Biochemist: The target is Surface-adhesin protein E-like domain-containing protein, from Betaproteobacteria.

Target sequence: MLGIAVCLLAAPGWANGPWEVVLETPAEVVAVDRSSLRRDTHRVSFRERRSLRGGQLDAYSQRPLREVLVKRVIDCRTRRIATLSNAVFSNDDALVEHRAVHLSDAVWKSVRQDDPVFRQVCGGS

Starting nanobody, numbered sequentially along the chain: QVQLVESGGALVQPGGSLRLSCAASGFTVDTYFPRWYRQAPGKEREWVAGMLSFTTITSYEDSVKGRFTISRDDARNTVYLQMNSLKPEDTAVYYCNVLGGGEYWGQGTQVTVSS

Modelled complex:
Amino acid sequence: MLGIAVCLLAAPGWANGPWEVVLETPAEVVAVDRSSLRRDTHRVSFRERRSLRGGQLDAYSQRPLREVLVKRVIDCRTRRIATLSNAVFSNDDALVEHRAVHLSDAVWKSVRQDDPVFRQVCGGS
Amino acid sequence: QVQLVESGGALVQPGGSLRLSCAASGFTVDTYFPRWYRQAPGKEREWVAGMLSFTTITSYEDSVKGRFTISRDDARNTVYLQMNSLKPEDTAVYYCNVLGGGEYWGQGTQVTVSS
């Protein structure tokens, strides 16, 4: 059971503009853009930001990376999630990668009920 | 509880190819940074390759660049290491590692490159 510690990290007591931090790890800070939530029946689309921690991730690329912005959709009834697009930015603001797929081509995966992103997106409604 | 299981290690001749697999359970792999490490007899474990989740960005230790390729199959929740042009110095136990929300290791799979 991911208990109180994950919940405390996923529901911080301060607002950071439209981005709410839901998880911090040694590799990244994960936030959800609350203003981007769009519900269509059981499915909620939203933007997610993964702010990459310096030093630890520099070994993964030829450029120091700052963040990954993703658009995702969760089916809250079936607990399935798919990633629809990404944009990867370097520390010097260069767009290193941008990819998108049509929803009909998206790869759906199970997401745990205790997943901090799932809880933020599906738990409030 | 994330679990990682490596497979695909074998005895292979120099110049050969091998594909290692790391099957993850716990359904959180795409929130982590998959990596491969290896440990040769009498040496410390060393980083080999890594990738950044939700991207195509990959990175490699210099001695394996151009020969090894890390990849991911999101539908199967599996990370791969394609190893081409294998050399005797690639002989090691290869470990899958995932970082994010914790650090998780597999038990390793043996690769032996010998005539």

The structures and binding outcomes here are all predictions, with no experimental measurements behind them.

What does G101R do in the first round?

Structural biologist: Predicted binding is stronger, and this variant becomes the incumbent, the design to beat. Glycine at this CDR3 position only grazes target T25. Arginine reaches further, to target L23, D114 and P116 as well, but these touches are all faint, so the contacts offer no clear explanation for the gain.

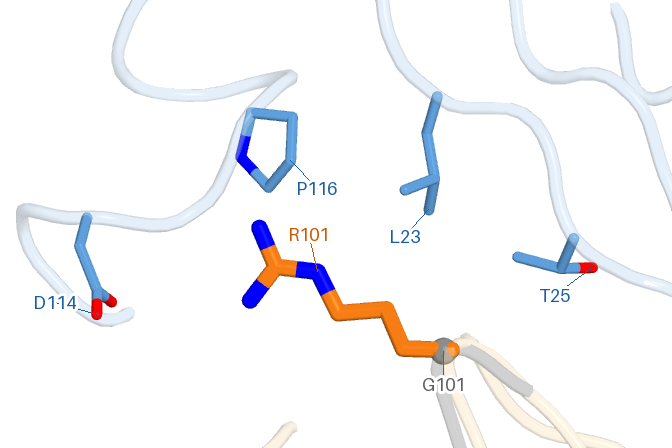
G101R beside target L23, T25, D114 and P116, with the old side chain gray, the new one orange and target residues blue. Dashes in these pictures mark polar contacts in a single prediction; the description keeps to bonds found in a majority of the models.

Biochemist: How does T28N, in CDR1, fare on top of that?

Structural biologist: It brings a large predicted gain and is kept. Threonine has no stable partner, whereas asparagine lies against target K109 and hydrogen-bonds to the backbone of target S110. The binder's framework residues D74 and N77 also recover hydrogen bonds to K109 seen in the starting design. The amide plausibly has the reach and geometry to fasten CDR1 to this target loop.

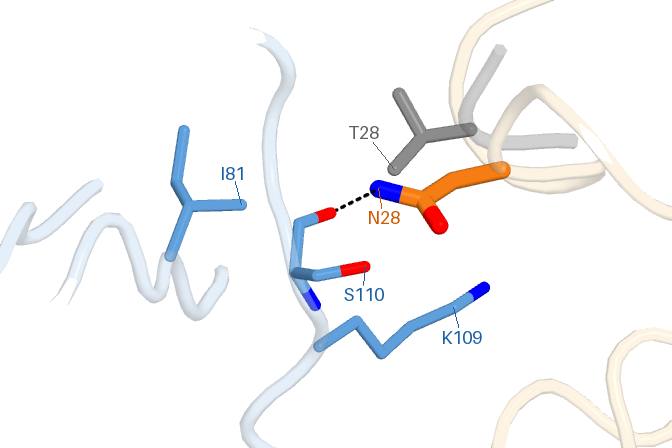
T28N with target I81, K109 and S110.

Biochemist: What happens with L99A in CDR3?

Structural biologist: That ranks lower, so leucine stays. It rests against target A27, while the shorter alanine makes no lasting contact, and the hydrogen bond from binder N77 to target K109 goes too. Hydrophobic bulk seems useful at this position.

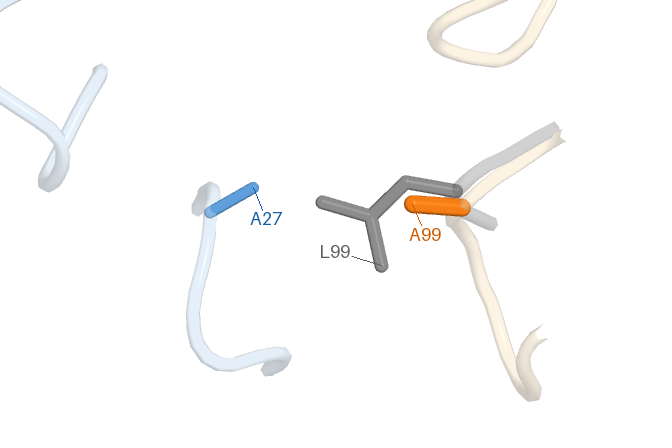
L99A next to target A27.

Biochemist: And the replacement I57N, in CDR2?

Structural biologist: It comes out far behind in the prediction and is dropped. Isoleucine nestles against target L65, V88 and E97. With asparagine, the binder cannot be placed on the target with confidence, so there are no new contacts to read. A polar amide is probably a poor match for the greasy surface of that leucine and valine.

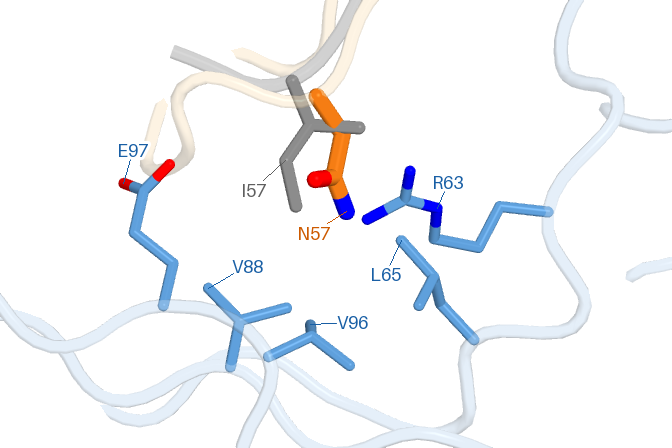
I57N laid onto the earlier design's pose, near target L65, V88 and E97.

Biochemist: The next round returns to position 101 with R101A. What is the result?

Structural biologist: The ranking is essentially unchanged, and the incumbent keeps arginine. By now that arginine leans on target L23 and P116, while alanine merely brushes L23 and T25. The hydrogen bonds from binder D74 and N77 to target K109 also disappear. Evidently the positive charge is dispensable here. Perhaps the earlier gain comes from replacing a flexible glycine, though that is only an inference.

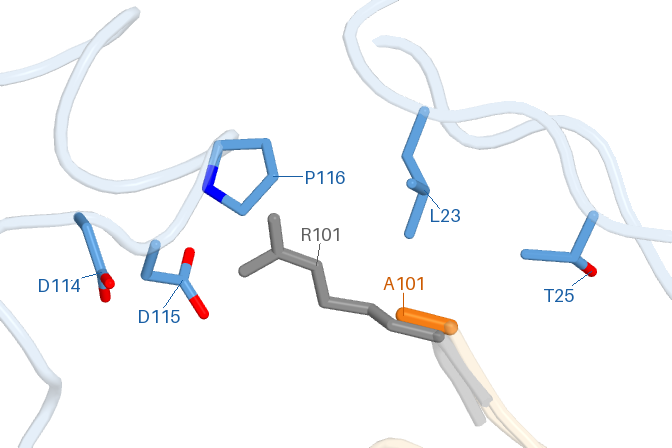
R101A among target L23, T25, D114, D115 and P116.

Biochemist: What about L99I?

Structural biologist: It draws level in the prediction, so leucine remains. Like alanine, isoleucine loses the steady contact with target A27, yet it carries no clear penalty. That contact alone therefore cannot explain the alanine result. A bulky hydrophobic side chain may matter more for supporting the binder's own loop.

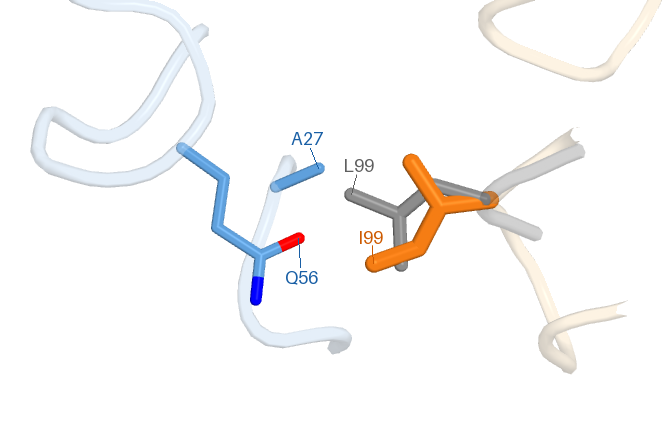
L99I with target A27 and Q56.

Biochemist: Back in CDR2, how does T56E compare?

Structural biologist: Predicted binding is far weaker, and threonine is retained. It hydrogen-bonds to target E97 through both backbone and side chain, and sits against E97 and R99. The glutamate variant has no reliable bound arrangement. A longer, negatively charged side chain would likely give up the hydroxyl's hydrogen bond and repel E97.

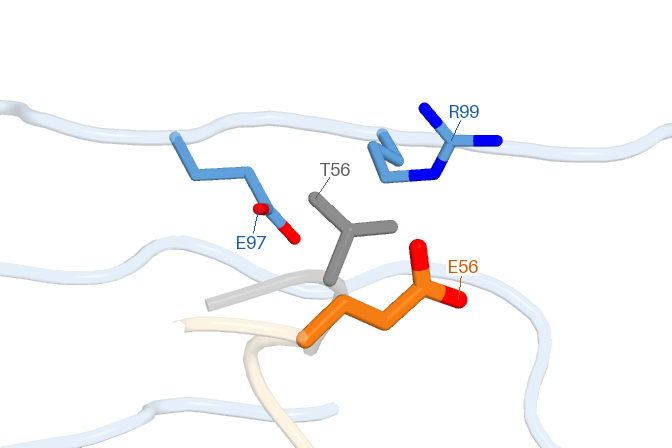
T56E superimposed on the earlier design's pose, beside target E97 and R99.

Biochemist: This round pairs T31G in CDR1 with S53R in CDR2. How do they do?

Structural biologist: Together they give a large predicted loss, and neither is kept. In the incumbent, binder T31 makes a backbone hydrogen bond with target R50, and binder S53 lightly touches target E28, R50 and V68. The variant's placement is too uncertain to interpret. Glycine could loosen CDR1, and arginine could crowd R50, but this round cannot separate their effects.

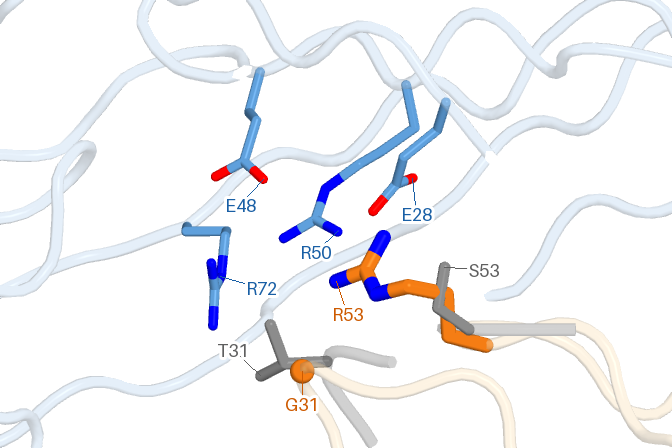
T31G and S53R laid onto the earlier design's pose, with target E28, E48, R50 and R72.

Biochemist: Where does V29N, in CDR1, land?

Structural biologist: Far lower in the ranking, so valine stays. Either residue only skims target K109, but the surroundings shift. Binder N28 leaves target K109 and S110 for a hydrogen bond with D115, and binder T31 loses its backbone bond to target R50. New salt bridges, from binder D30 to target R72 and binder D74 to target K109, do not make up the difference. My reading is that valine helps shape CDR1 and so positions its neighbors.

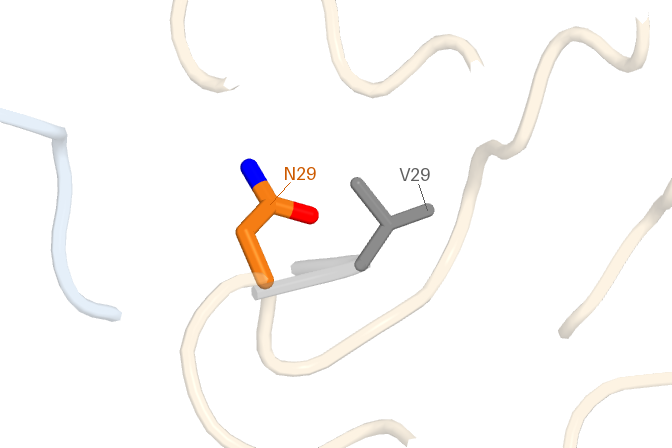
V29N with the old binder laid onto the new pose and no target residue near enough to draw.

Biochemist: What does S53R do by itself?

Structural biologist: It falls far behind the incumbent in the prediction and is discarded. Where serine makes only light contact, arginine forms a salt bridge with target E28 but brings its positive charge close to target R50. Binder D74 gains a salt bridge with target K109, while binder N28 loses its hold on K109 and S110, and binder T31 its bond to R50. Bulk and repulsion probably displace CDR1. So S53R suffices for a large predicted loss, and the effect of T31G alone remains unknown.

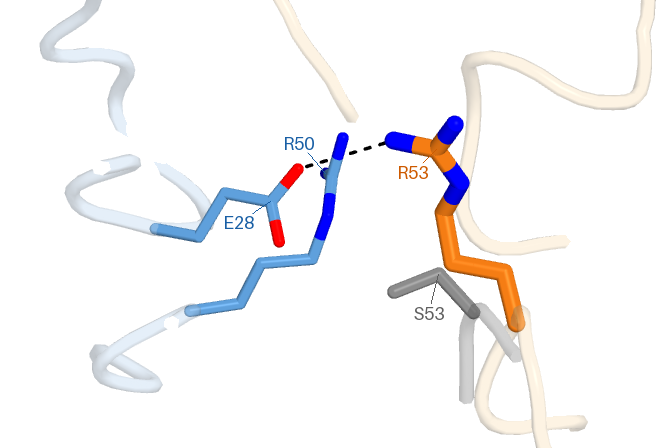
S53R with target E28 and R50.

Biochemist: And S59Q, at the end of CDR2?

Structural biologist: Predicted binding is about the same, and serine stays. It grazes target Y60, whereas the longer glutamine settles against target Q56, and binder N77 loses its hydrogen bond to target K109. A new contact does not necessarily bring a net benefit.

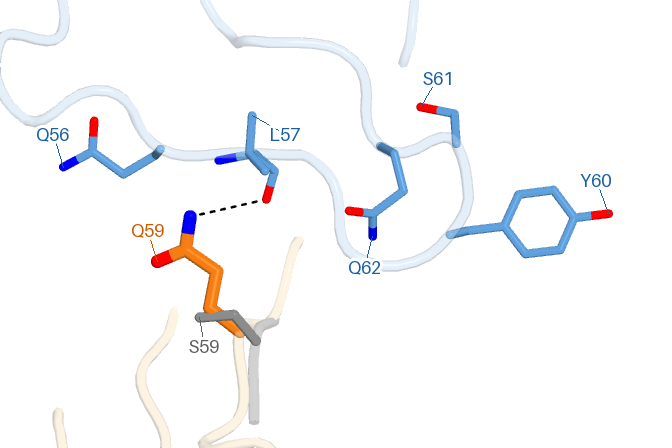
S59Q near target Q56, L57, Y60, S61 and Q62.

Biochemist: What comes of making F54G and T55S together in CDR2?

Structural biologist: The pair ranks far lower and is set aside. Binder F54 lies across target R50, V70, R72 and T83, with a backbone hydrogen bond to N86, and binder T55 fits against target V68 and V88. No trustworthy complex emerges for the variant. Removing the aromatic ring and the threonine methyl presumably strips away packing on the target's strands, although neither replacement can be blamed individually.

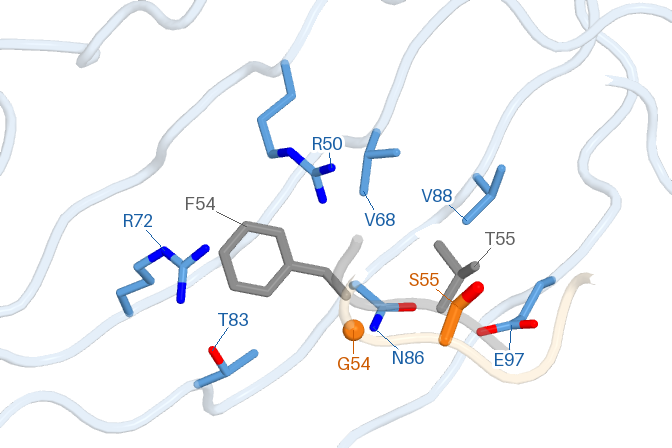
F54G and T55S with target R50, V68, R72, T83, N86 and V88.

Biochemist: How about R35M, at the end of CDR1?

Structural biologist: The predicted loss is large, so arginine is retained. It has no steady target contact in the incumbent, while methionine rests on target Y60, and binder T31 gains a hydrogen bond to target R72. Meanwhile binder R101 comes away from target L23 and P116. Since R101A gives up that packing without clear cost, the contacts do not really explain this result.

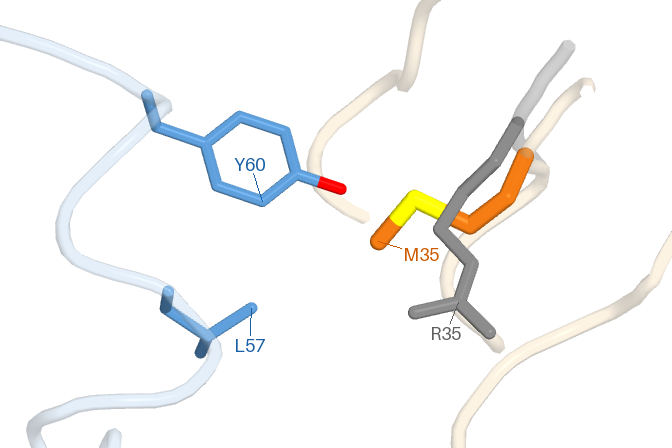
R35M beside target L57 and Y60.

Biochemist: Next come D30E and F33S, both in CDR1. What is the outcome?

Structural biologist: They come out ahead in the prediction, and both enter the incumbent. Glutamate keeps the salt bridge that aspartate makes with target K109 at this stage, and adds a hydrogen bond to target T83, plausibly through its extra reach. At position 33, phenylalanine's packing against target A27, E28, L52 and L57 gives way to serine sitting against Y60. The hydrogen bonds from binder D74 and N77 to target K109 are lost. Neither replacement appears alone, so the credit belongs to the pair.

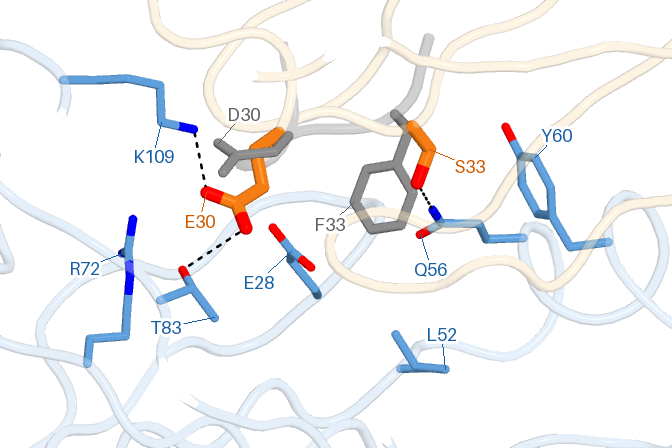
D30E and F33S with target E28, L52, Y60, R72, T83 and K109.

Biochemist: How does L99A behave in this background?

Structural biologist: Predicted binding is again weaker, and leucine stays. Alanine loses target A27 as before. This time binder R35 also loses its packing against target Y60, binder S59 its hydrogen bond to that tyrosine's backbone, and binder I57 its contact with target E97. These scattered changes fit the idea that bulk at position 99 supports the wider binding surface.

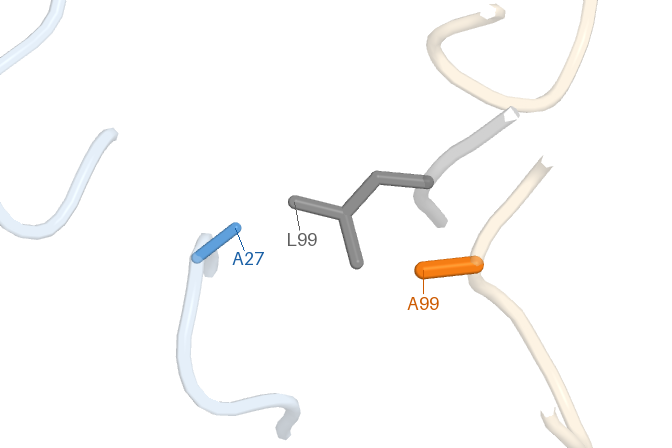
L99A and target A27 in close-up.

Biochemist: What does G102N do in CDR3?

Structural biologist: It ranks about even with the incumbent and is not adopted. Neither glycine nor asparagine makes a sustained contact with the target, so the added amide appears to have nothing to engage.

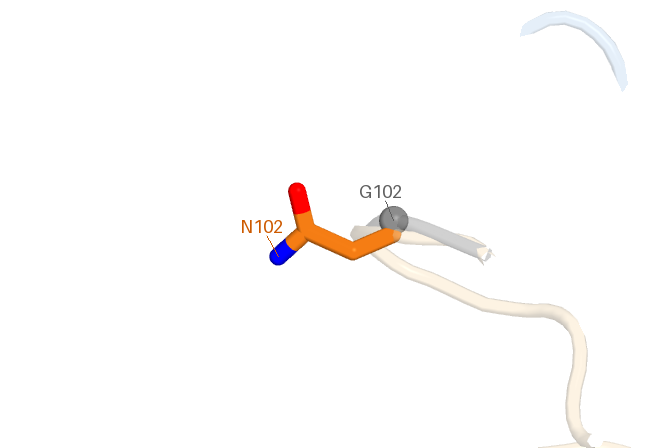
G102N, with no target residue close enough to be drawn.

Biochemist: Which design is best overall?

Structural biologist: The one carrying T28N, D30E, F33S and G101R. It ranks far higher than the starting nanobody, and its interface is predicted with confidence.

Final sequence: QVQLVESGGALVQPGGSLRLSCAASGFNVETYSPRWYRQAPGKEREWVAGMLSFTTITSYEDSVKGRFTISRDDARNTVYLQMNSLKPEDTAVYYCNVLGRGEYWGQGTQVTVSS

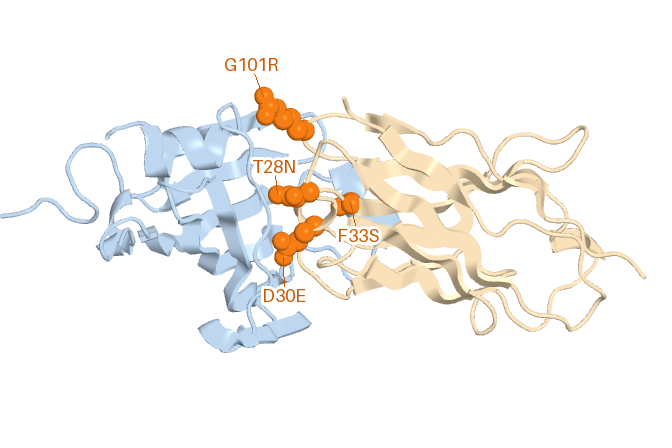
The whole final complex, with the target pale blue, the binder pale orange and side chains that differ from the start as orange spheres.

Biochemist: So what does this target want from a binder?

Structural biologist: The predictions favor a largely hydrophobic CDR2 laid over the target's strands. Binder L52 meets target L52 and V68, the aromatic F54 covers target R50, V70 and R72, and binder T55 and I57 flank target V88. Beside them, binder T56 offers a small, neutral hydrogen-bonding side chain to target E97.

In CDR1 they favor asparagine at 28 for target K109 and S110, with valine at 29 apparently holding the loop in shape. Glutamate at 30, reaching target K109 and T83, is favored together with serine at 33. Binder S33, R35 and S59 all end up around target Y60, and arginine is preferred to methionine at 35. In CDR3, position 99 does best with a bulky aliphatic residue, while 101 accepts arginine or alanine, and 102 glycine or asparagine.

The predictions argue against asparagine at 29 or 57, glutamate at 56 beside target E97, arginine at 53 beside target R50, alanine at 99, and trimming 54 and 55 together. They also caution against valuing a new salt bridge when it comes with CDR1 losing its existing contacts.